Worked Questions on a Nanobody and a Peptidoglycan Binding-like Domain

The target is the peptidoglycan binding-like domain-containing protein from unclassified Mesorhizobium, and the binder is a nanobody. Every structure and every binding outcome described here is computed, not measured.

Target sequence: MSAPLTTLPGNANKFKEIVLQVQFAMLAYGYYTGELDGTMNPEMRTGLTKLQSDYNLKVTGTITPETLNALRVVAQ
Starting nanobody, numbered straight along the chain: QVQLQESGGGSVQAGGSLRLSCVASGSISSFSAMDWYRQAPGKQRELVAGITSEDRTIYGDFVKGRFTISRDNAKNTVYLQMDSLKPEDTAVYYCAARRPIPGRPPDEYWGHGTQVTVSS

Predicted complex (target, then binder):
């Protein structure tokens, strides 16, 4: 899994909320069409690689701090 | 320059309802997403609800079906209907909007906030 969420260990509910917000942003910007359920899935991973490439970020297919900042998602 | 103005806040007893409005100075159809956030004293700002230009929605976990986000493109307005209000919903509520930019992160815009106070 992505390393960016290690700053809040033991906060599974916080991770789900972050994934949900990332899914919403990706849907709004045309990178995701799946469920807004707060669960990482293959479609989301594919959308993340495309978004990271388009935004000139490191292409990881995972939620990174740089990706959260670019999507304006609060990682708290 | 985009300007967002919130209204509809105020004081209400627990169990009551309020409807917040956020009016944009430009067409809201140009935003890919519009959101409501809140911040209570001593707490971090948190997402309440979001809506896309295709009317897809999300809600913060604490909402539990009590709030509904909607939009009216003709009035350039996004609404937050808040029902079954609790004292813990007391906060300043902020409207935010996101405009896509090809090949880079979207621009974001914020209103000045409207106070909601729920007394027990």
């Amino acid at each position: 899994m992505s390393a960016p969420l290690t700053t809040l260990p033991g906060n599974a509910n916080k991770f789900k909320e972050i994934v949900l917000q990332v899914q919403f942003a990706m849907l709004a910007y045309g990178y995701y069409t799946g469920e807004l359920d707060g669960t990482m899935n293959p479609e989301m991973r594919t959308g993340l690689t495309k978004l990271q490439s388009d935004y000139n970020l490191k292409v990881t297919g995972t939620i990174t701090p740089e990706t959260l900042n670019a999507l304006r998602v609060v990682a708290q | 320059q985009v300007q967002l103005q919130e209204s509809g806040g105020g004081s209400v007893q627990a169990g009551g309802s309020l409807r917040l409005s956020c009016v944009a100075s430009g067409s809201i159809s140009s935003f890919s997403a519009m959101d409501w956030y809140r911040q209570a004293p001593g707490k971090q700002r948190e997402l309440v609800a979001g809506i896309t230009s295709e009317d897809r929605t999300i809600y913060g976990d604490f909402v539990k079906g009590r709030f509904t986000i909607s939009r009216d493109n003709a009035k350039n307005t996004v609404y937050l209907q808040m029902d079954s209000l609790k004292p813990e919903d007391t906060a300043v509520y902020y409207c935010a909007a996101r405009r896509p930019i090809p090949g880079r992160p979207p621009d974001e815009y914020w209103g000045h906030g409207t106070q909601v106070t729920v007394s027990s």

Take the starting design as the first incumbent. Is there any predicted binding penalty from S32D in CDR1, I58V in CDR2 and E108D in CDR3, made together? Yes, a penalty, so the incumbent stays. S32 rests against the target's A28 and Y29, whereas D32 only grazes A28. V58 still reaches the target's L20, F24 and L36, and D108 still meets the target's R72. P105 also loses its contact with the target's Y55, while D61 gains a salt bridge with the target's K16. The lost contact at position 32 may matter, since a charged side chain suits a nonpolar patch poorly, but the three swaps are not separated.

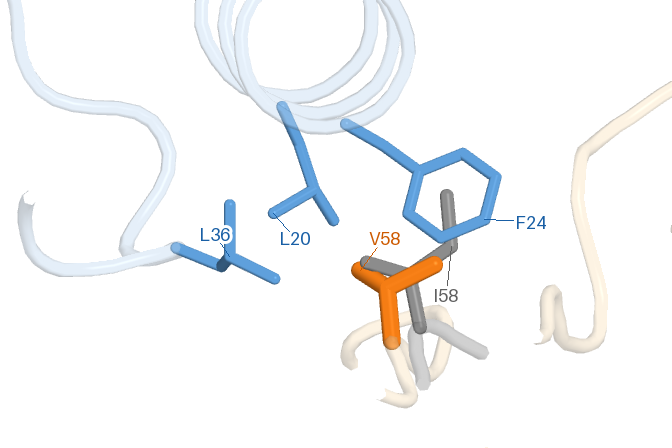
The I58V swap near the target's L20, F24 and L36, with the old side chain in gray, the new one in orange and the target's residues in blue. These views use one predicted model apiece and draw its polar contacts as dashes; the text counts only contacts that most of the models share.

Does combining A33Y in CDR1 with I51L and T52H in CDR2 strengthen the predicted hold on the target? No, binding is predicted to get weaker, and the swaps are dropped. This happens despite added contacts. A33 touches only the target's F24, while Y33 spreads over F24, A25, A28 and Y29. H52 keeps T52's contacts with F24 and A28, adds L27, and its side chain hydrogen-bonds to the backbone of L27. L51, like I51, merely brushes F24. The contacts don't explain the loss; perhaps two larger side chains crowd this helical surface.

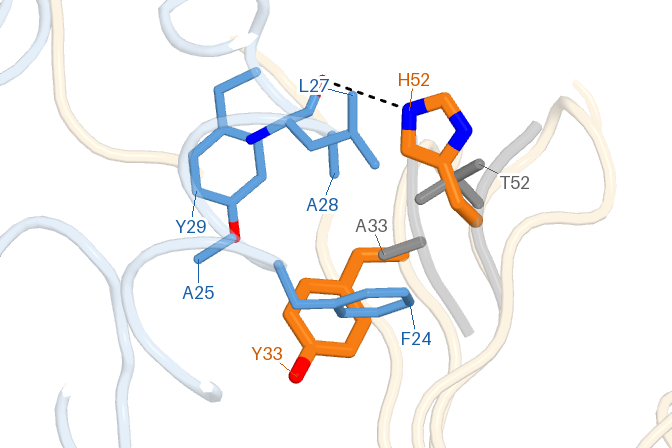
The T52H and A33Y swaps beside the target's F24, A25, L27, A28 and Y29.

Would a variant with I58L in CDR2 and P100K in CDR3 outcompete the incumbent for the target? Yes, plausibly it would: it is predicted to bind better and becomes the new incumbent. I58 lies against the target's L20, F24 and L36; L58 keeps the first two and trades L36 for Q21. P100 has no lasting contact with the target, but K100 lies along the target's Y29. Leucine is a flexible, greasy side chain that suits L20 and F24, and lysine's long chain can cover an aromatic ring. Either swap, or both, could supply the gain.

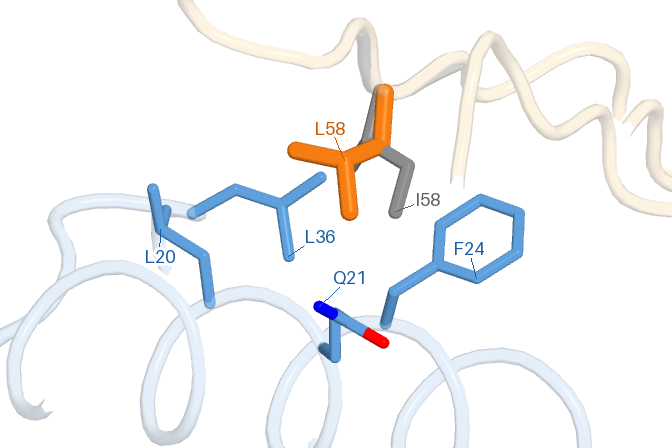
The I58L swap near the target's L20, Q21, F24 and L36.

With G50D and L58M in CDR2 and K100R in CDR3, does the binder become less sticky toward the target? Yes, much less sticky by prediction, so L58 and K100 stay. G50 only skims the target's F24, and D50 presses against it. M58 touches the same L20, Q21 and F24 as L58. R100 still covers the target's Y29 and adds a side-chain hydrogen bond to its backbone. Meanwhile, A33 loses its contact with F24. One plausible reason is that D50 sets a charge against a greasy aromatic ring, though the swaps come as a set and the blame cannot be assigned.

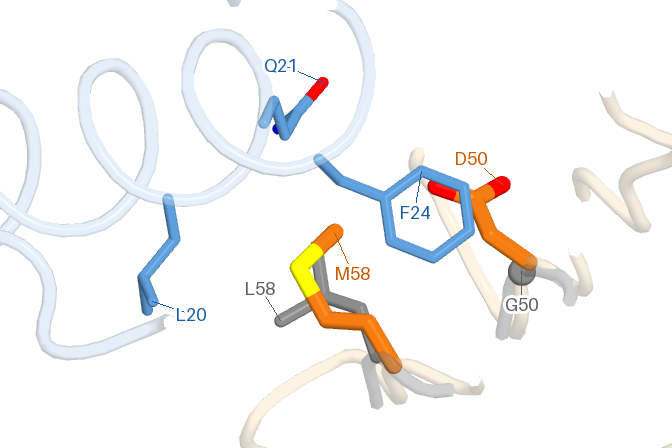
The L58M and G50D swaps near the target's L20, Q21 and F24.

Would G103R, a single swap in CDR3, leave the binder holding the target any differently from the incumbent? Yes, more strongly by prediction, and R103 is carried forward. G103 has no side chain to offer and only skims the target's Y31, D54 and Y55. R103 settles against D54 and forms a salt bridge with it. Because this swap is made alone, the predicted gain belongs to it, and the likely reason is simple: a positive side chain now meets a negative one.

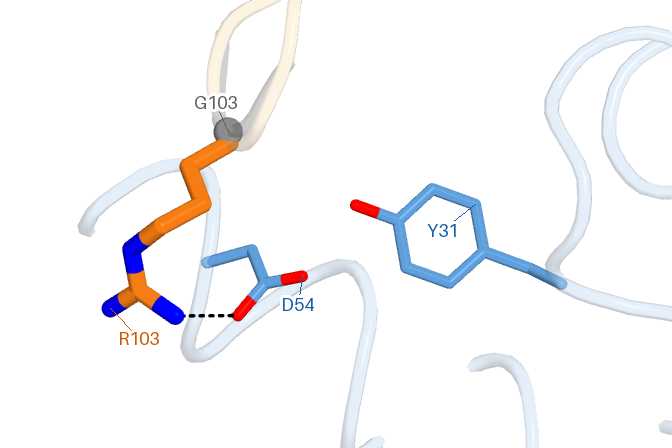
The G103R swap near the target's Y31 and D54.

Do K100P, I101G and R103P, all in CDR3, favour predicted binding or disfavour it? They disfavour it, and the incumbent remains. P100 still touches the target's Y29, as K100 does. I101 has no lasting contact, and G101 merely grazes Y55. The clearest change is at position 103, where R103's salt bridge with the target's D54 gives way to P103's faint contact with D54, Y55 and N56. R104's backbone hydrogen bond to Y55 also goes, although P102 now meets Y55. Losing the charge pairing probably hurts, but three swaps share the result.

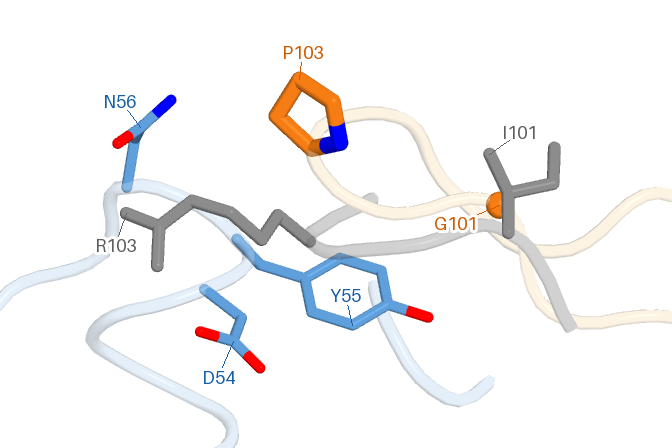
The R103P and I101G swaps near the target's D54, Y55 and N56, with the old binder laid onto the new pose.

Is there any predicted binding penalty from T52Y in CDR2 with R103L and P106N in CDR3? Yes, a large one, and none of the three is kept. Y52 holds T52's contacts with the target's F24 and A28 and adds L27. L103 leaves D54 and leans on Y55 instead, giving up the salt bridge. P106 rests on the target's Y29 and makes a backbone hydrogen bond to R72; N106 only grazes R72. An uncharged leucine cannot pair with D54, which is a likely part of the loss, though the share owed to each swap is unknown.

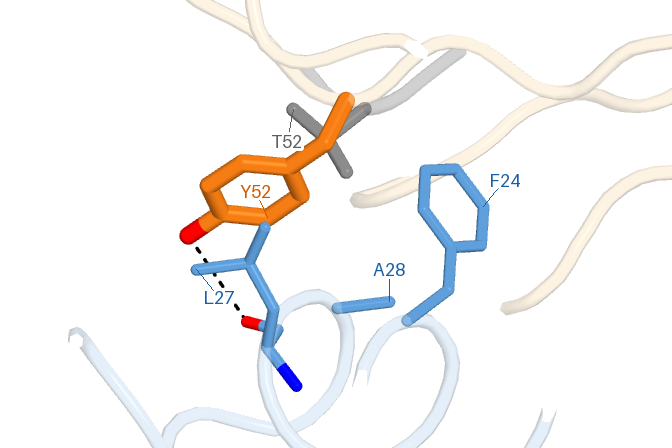
The T52Y swap near the target's F24, L27 and A28.

Does pairing D55G in CDR2 with E108R in CDR3 strengthen the computed grip on the target? No, it is predicted to weaken, so D55 and E108 stay. Neither D55 nor G55 has a lasting contact with the target. E108 lies against the target's R72 and forms a salt bridge with it. R108 still touches R72 and its side chain hydrogen-bonds to the backbone there, but the salt bridge is gone. A natural inference is that two positive side chains now face each other where opposite charges did, although D55G could contribute too.

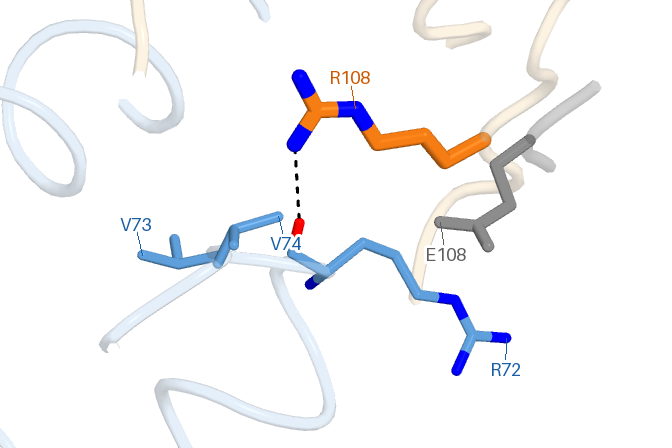
The E108R swap near the target's R72, V73 and V74.

Would the variant carrying R104I and P105V, neighbours in CDR3, outcompete the incumbent? No, plausibly it would lose, and the incumbent holds. R104 makes a backbone hydrogen bond to the target's Y55, while I104 only brushes that residue. P105 sits against both Y55 and A70; V105 keeps A70 alone. P106 picks up a contact with Y55, but that does not rescue the prediction. The weaker hold on Y55 is a reasonable explanation, with both swaps possibly contributing.

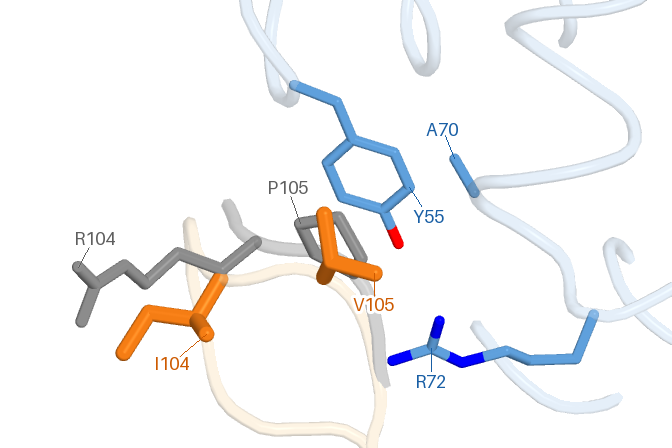
The P105V and R104I swaps near the target's Y55, A70 and R72.

With R98H in CDR3 as the only swap, does the binder become less sticky toward the target? No, about equally sticky by prediction, and R98 stays for now. R98 and H98 both lie against the target's Y29 and R72. Both are flat-ended polar side chains, so histidine can plausibly stand in for arginine here. The result also suggests that arginine's full charge earns little at this spot, where the target's neighbouring R72 is positive as well.

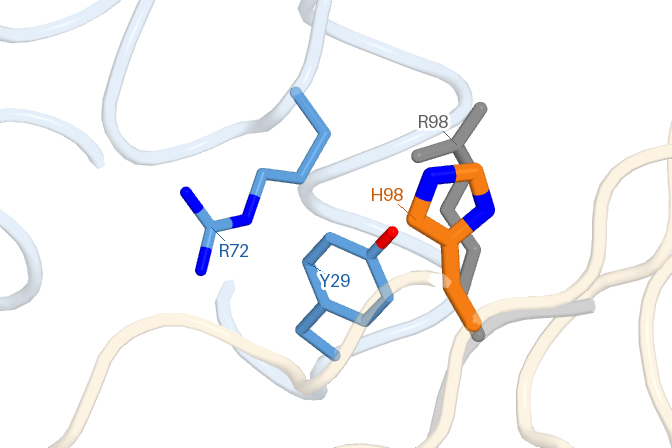
The R98H swap near the target's Y29 and R72.

Would L58V alone, in CDR2, leave the binder holding the target any differently from the incumbent? Yes, more weakly by prediction, so L58 remains. L58 reaches the target's L20, Q21 and F24; V58 keeps L20 and F24 but loses Q21. Valine is just as greasy but shorter, and the lost reach likely accounts for the drop. Made by itself, this swap shows that the leucine is worth something at position 58.

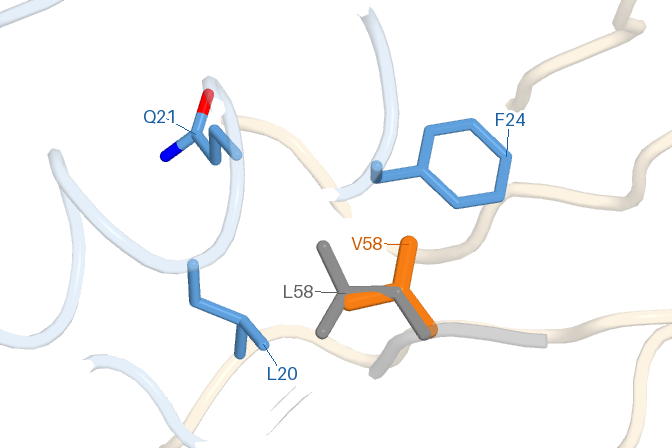
The L58V swap near the target's L20, Q21 and F24.

Does E108R in CDR3, now without any companion, favour predicted binding or disfavour it? It disfavours it, and E108 stays. Again the salt bridge to the target's R72 disappears, and again R108 touches R72 and makes a side-chain hydrogen bond to its backbone. D61's backbone hydrogen bond to the target's E17 is lost too. With D55 untouched, the penalty belongs to E108R itself, which fits the idea that a positive side chain is a poor partner for R72.

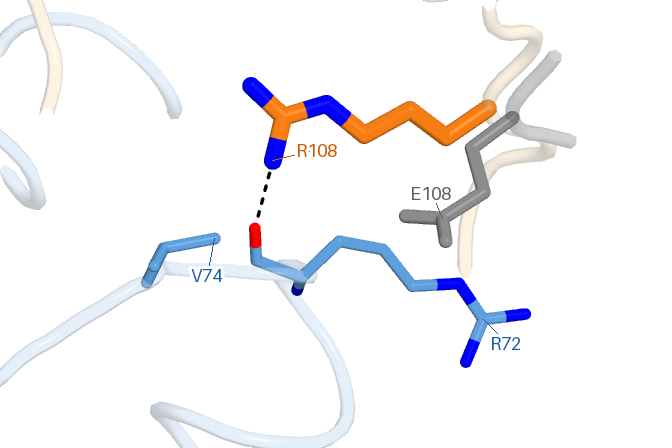
The E108R swap near the target's R72 and V74.

Is there any predicted binding penalty from T52Y in CDR2 together with R104H in CDR3? Yes, a large one, and the incumbent stands. Y52 once more touches the target's F24, L27 and A28, one residue more than T52. H104 keeps the backbone hydrogen bond to Y55. What disappears lies elsewhere: D61 lets go of the target's E17, and R98 of R72. The contacts at the swapped positions don't account for so large a drop; the bulk of tyrosine is a possible cause, but R104H is not ruled out.

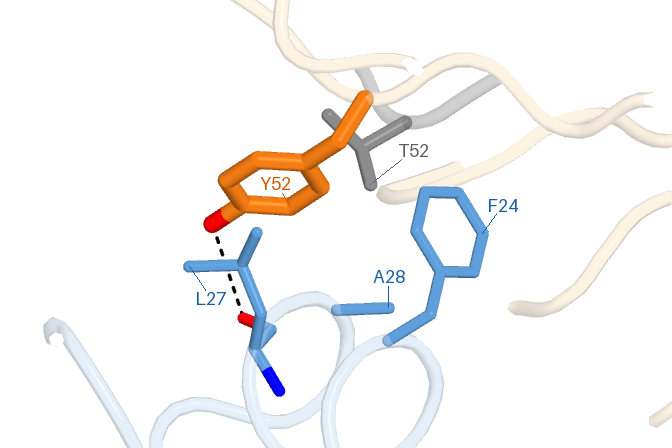
The T52Y swap near the target's F24, L27 and A28.

Does R56I in CDR2 strengthen how the binder is predicted to hold the target? No, binding stays roughly where it was, so R56 is kept. Both R56 and I56 rest on the target's L27, and nothing else of note changes. Arginine has no charged partner here, so trading its charge for a greasy side chain plausibly costs little and gains little.

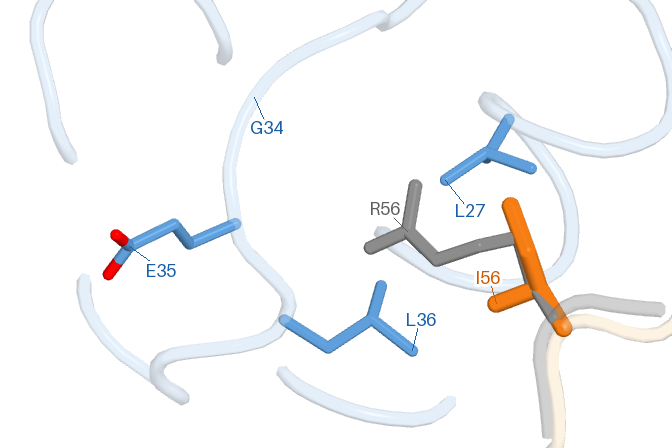
The R56I swap near the target's L27, G34, E35 and L36.

Would a variant with A33K in CDR1 and both R98H and D107E in CDR3 outcompete the incumbent? Yes, plausibly it would, and with this predicted gain all three swaps are carried forward. A33 touches only the target's F24, whereas K33 extends over F24, A25, A28 and Y29. H98 keeps R98's contacts with Y29 and R72, and R98H alone is predicted to be neutral. Neither D107 nor E107 has a lasting contact, and both are negative. That makes A33K the likeliest source, perhaps through its long, flexible chain, though D107E or a joint effect remains possible. Reach alone cannot be the whole story, because A33Y touches the same four residues in a variant predicted to be weaker.

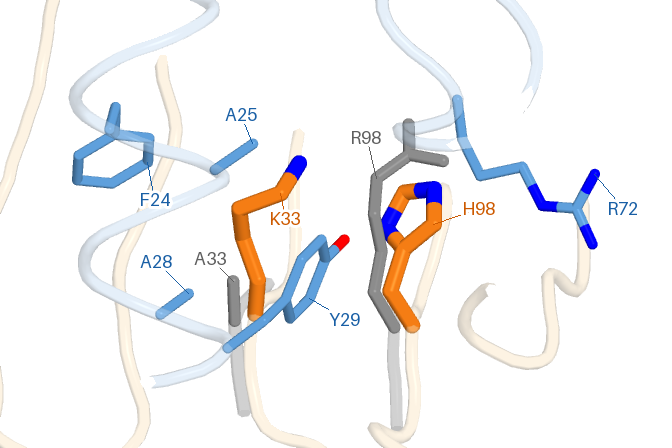
The A33K and R98H swaps near the target's F24, A25, A28, Y29 and R72.

With T57L in CDR2 and P105F in CDR3, does the binder become less sticky toward the target? Yes, less sticky by prediction, and both swaps are dropped. L57 grazes the target's F24 and L36 just as T57 does, and F105 still meets Y55 and A70 just as P105 does. The visible loss is R103's contact with the target's D54. The contacts give only a partial explanation; a bulky phenylalanine may disturb its surroundings, but T57L could share the blame.

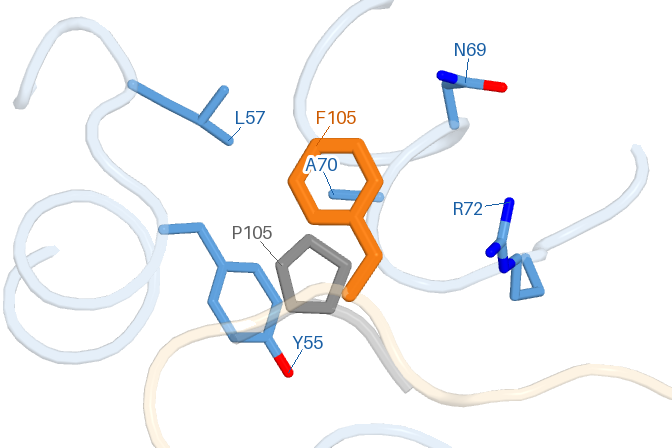
The P105F swap near the target's Y55, L57, N69, A70 and R72.

The last incumbent is therefore the overall best, predicted to bind far better than the starting design. It carries A33K, I58L, R98H, P100K, G103R and D107E.

Final nanobody sequence: QVQLQESGGGSVQAGGSLRLSCVASGSISSFSKMDWYRQAPGKQRELVAGITSEDRTLYGDFVKGRFTISRDNAKNTVYLQMDSLKPEDTAVYYCAAHRKIPRRPPEEYWGHGTQVTVSS

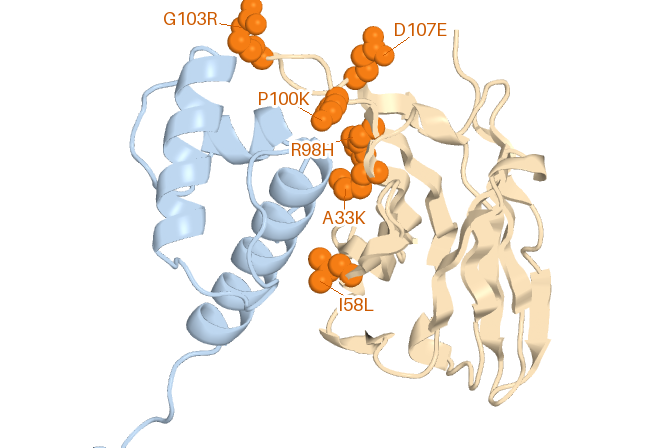
The whole final complex, with the target in pale blue, the binder in pale orange and the side chains that differ from the start shown as orange spheres.

What does this target want from a binder? The predictions favor a greasy side chain of the right length at position 58, against the target's L20, Q21 and F24: leucine beats valine when tested alone, while methionine fares badly only in a mixed set. They favor charge matching in CDR3, with a positive R103 facing D54 and a negative E108 facing R72. Both cases rest on single swaps, G103R and E108R. Beside F24, A28 and Y29, lysine at position 33 looks promising but is not isolated, and the same holds for lysine at 100 over Y29. Positions 98 and 56 are tolerant, at least of histidine and isoleucine respectively.

Some cautions carry less certainty. Keep the small T52, since every variant with a larger ring there is predicted to be weaker, though always with other swaps alongside. Keep P105 against Y55 and A70, and P106 near Y29 and R72, because the variants that change them lose ground, again in company. Avoid placing a negative charge at 32 or 50 without testing it alone. Above all, more contacts do not guarantee a better prediction: size, charge and fit have to agree.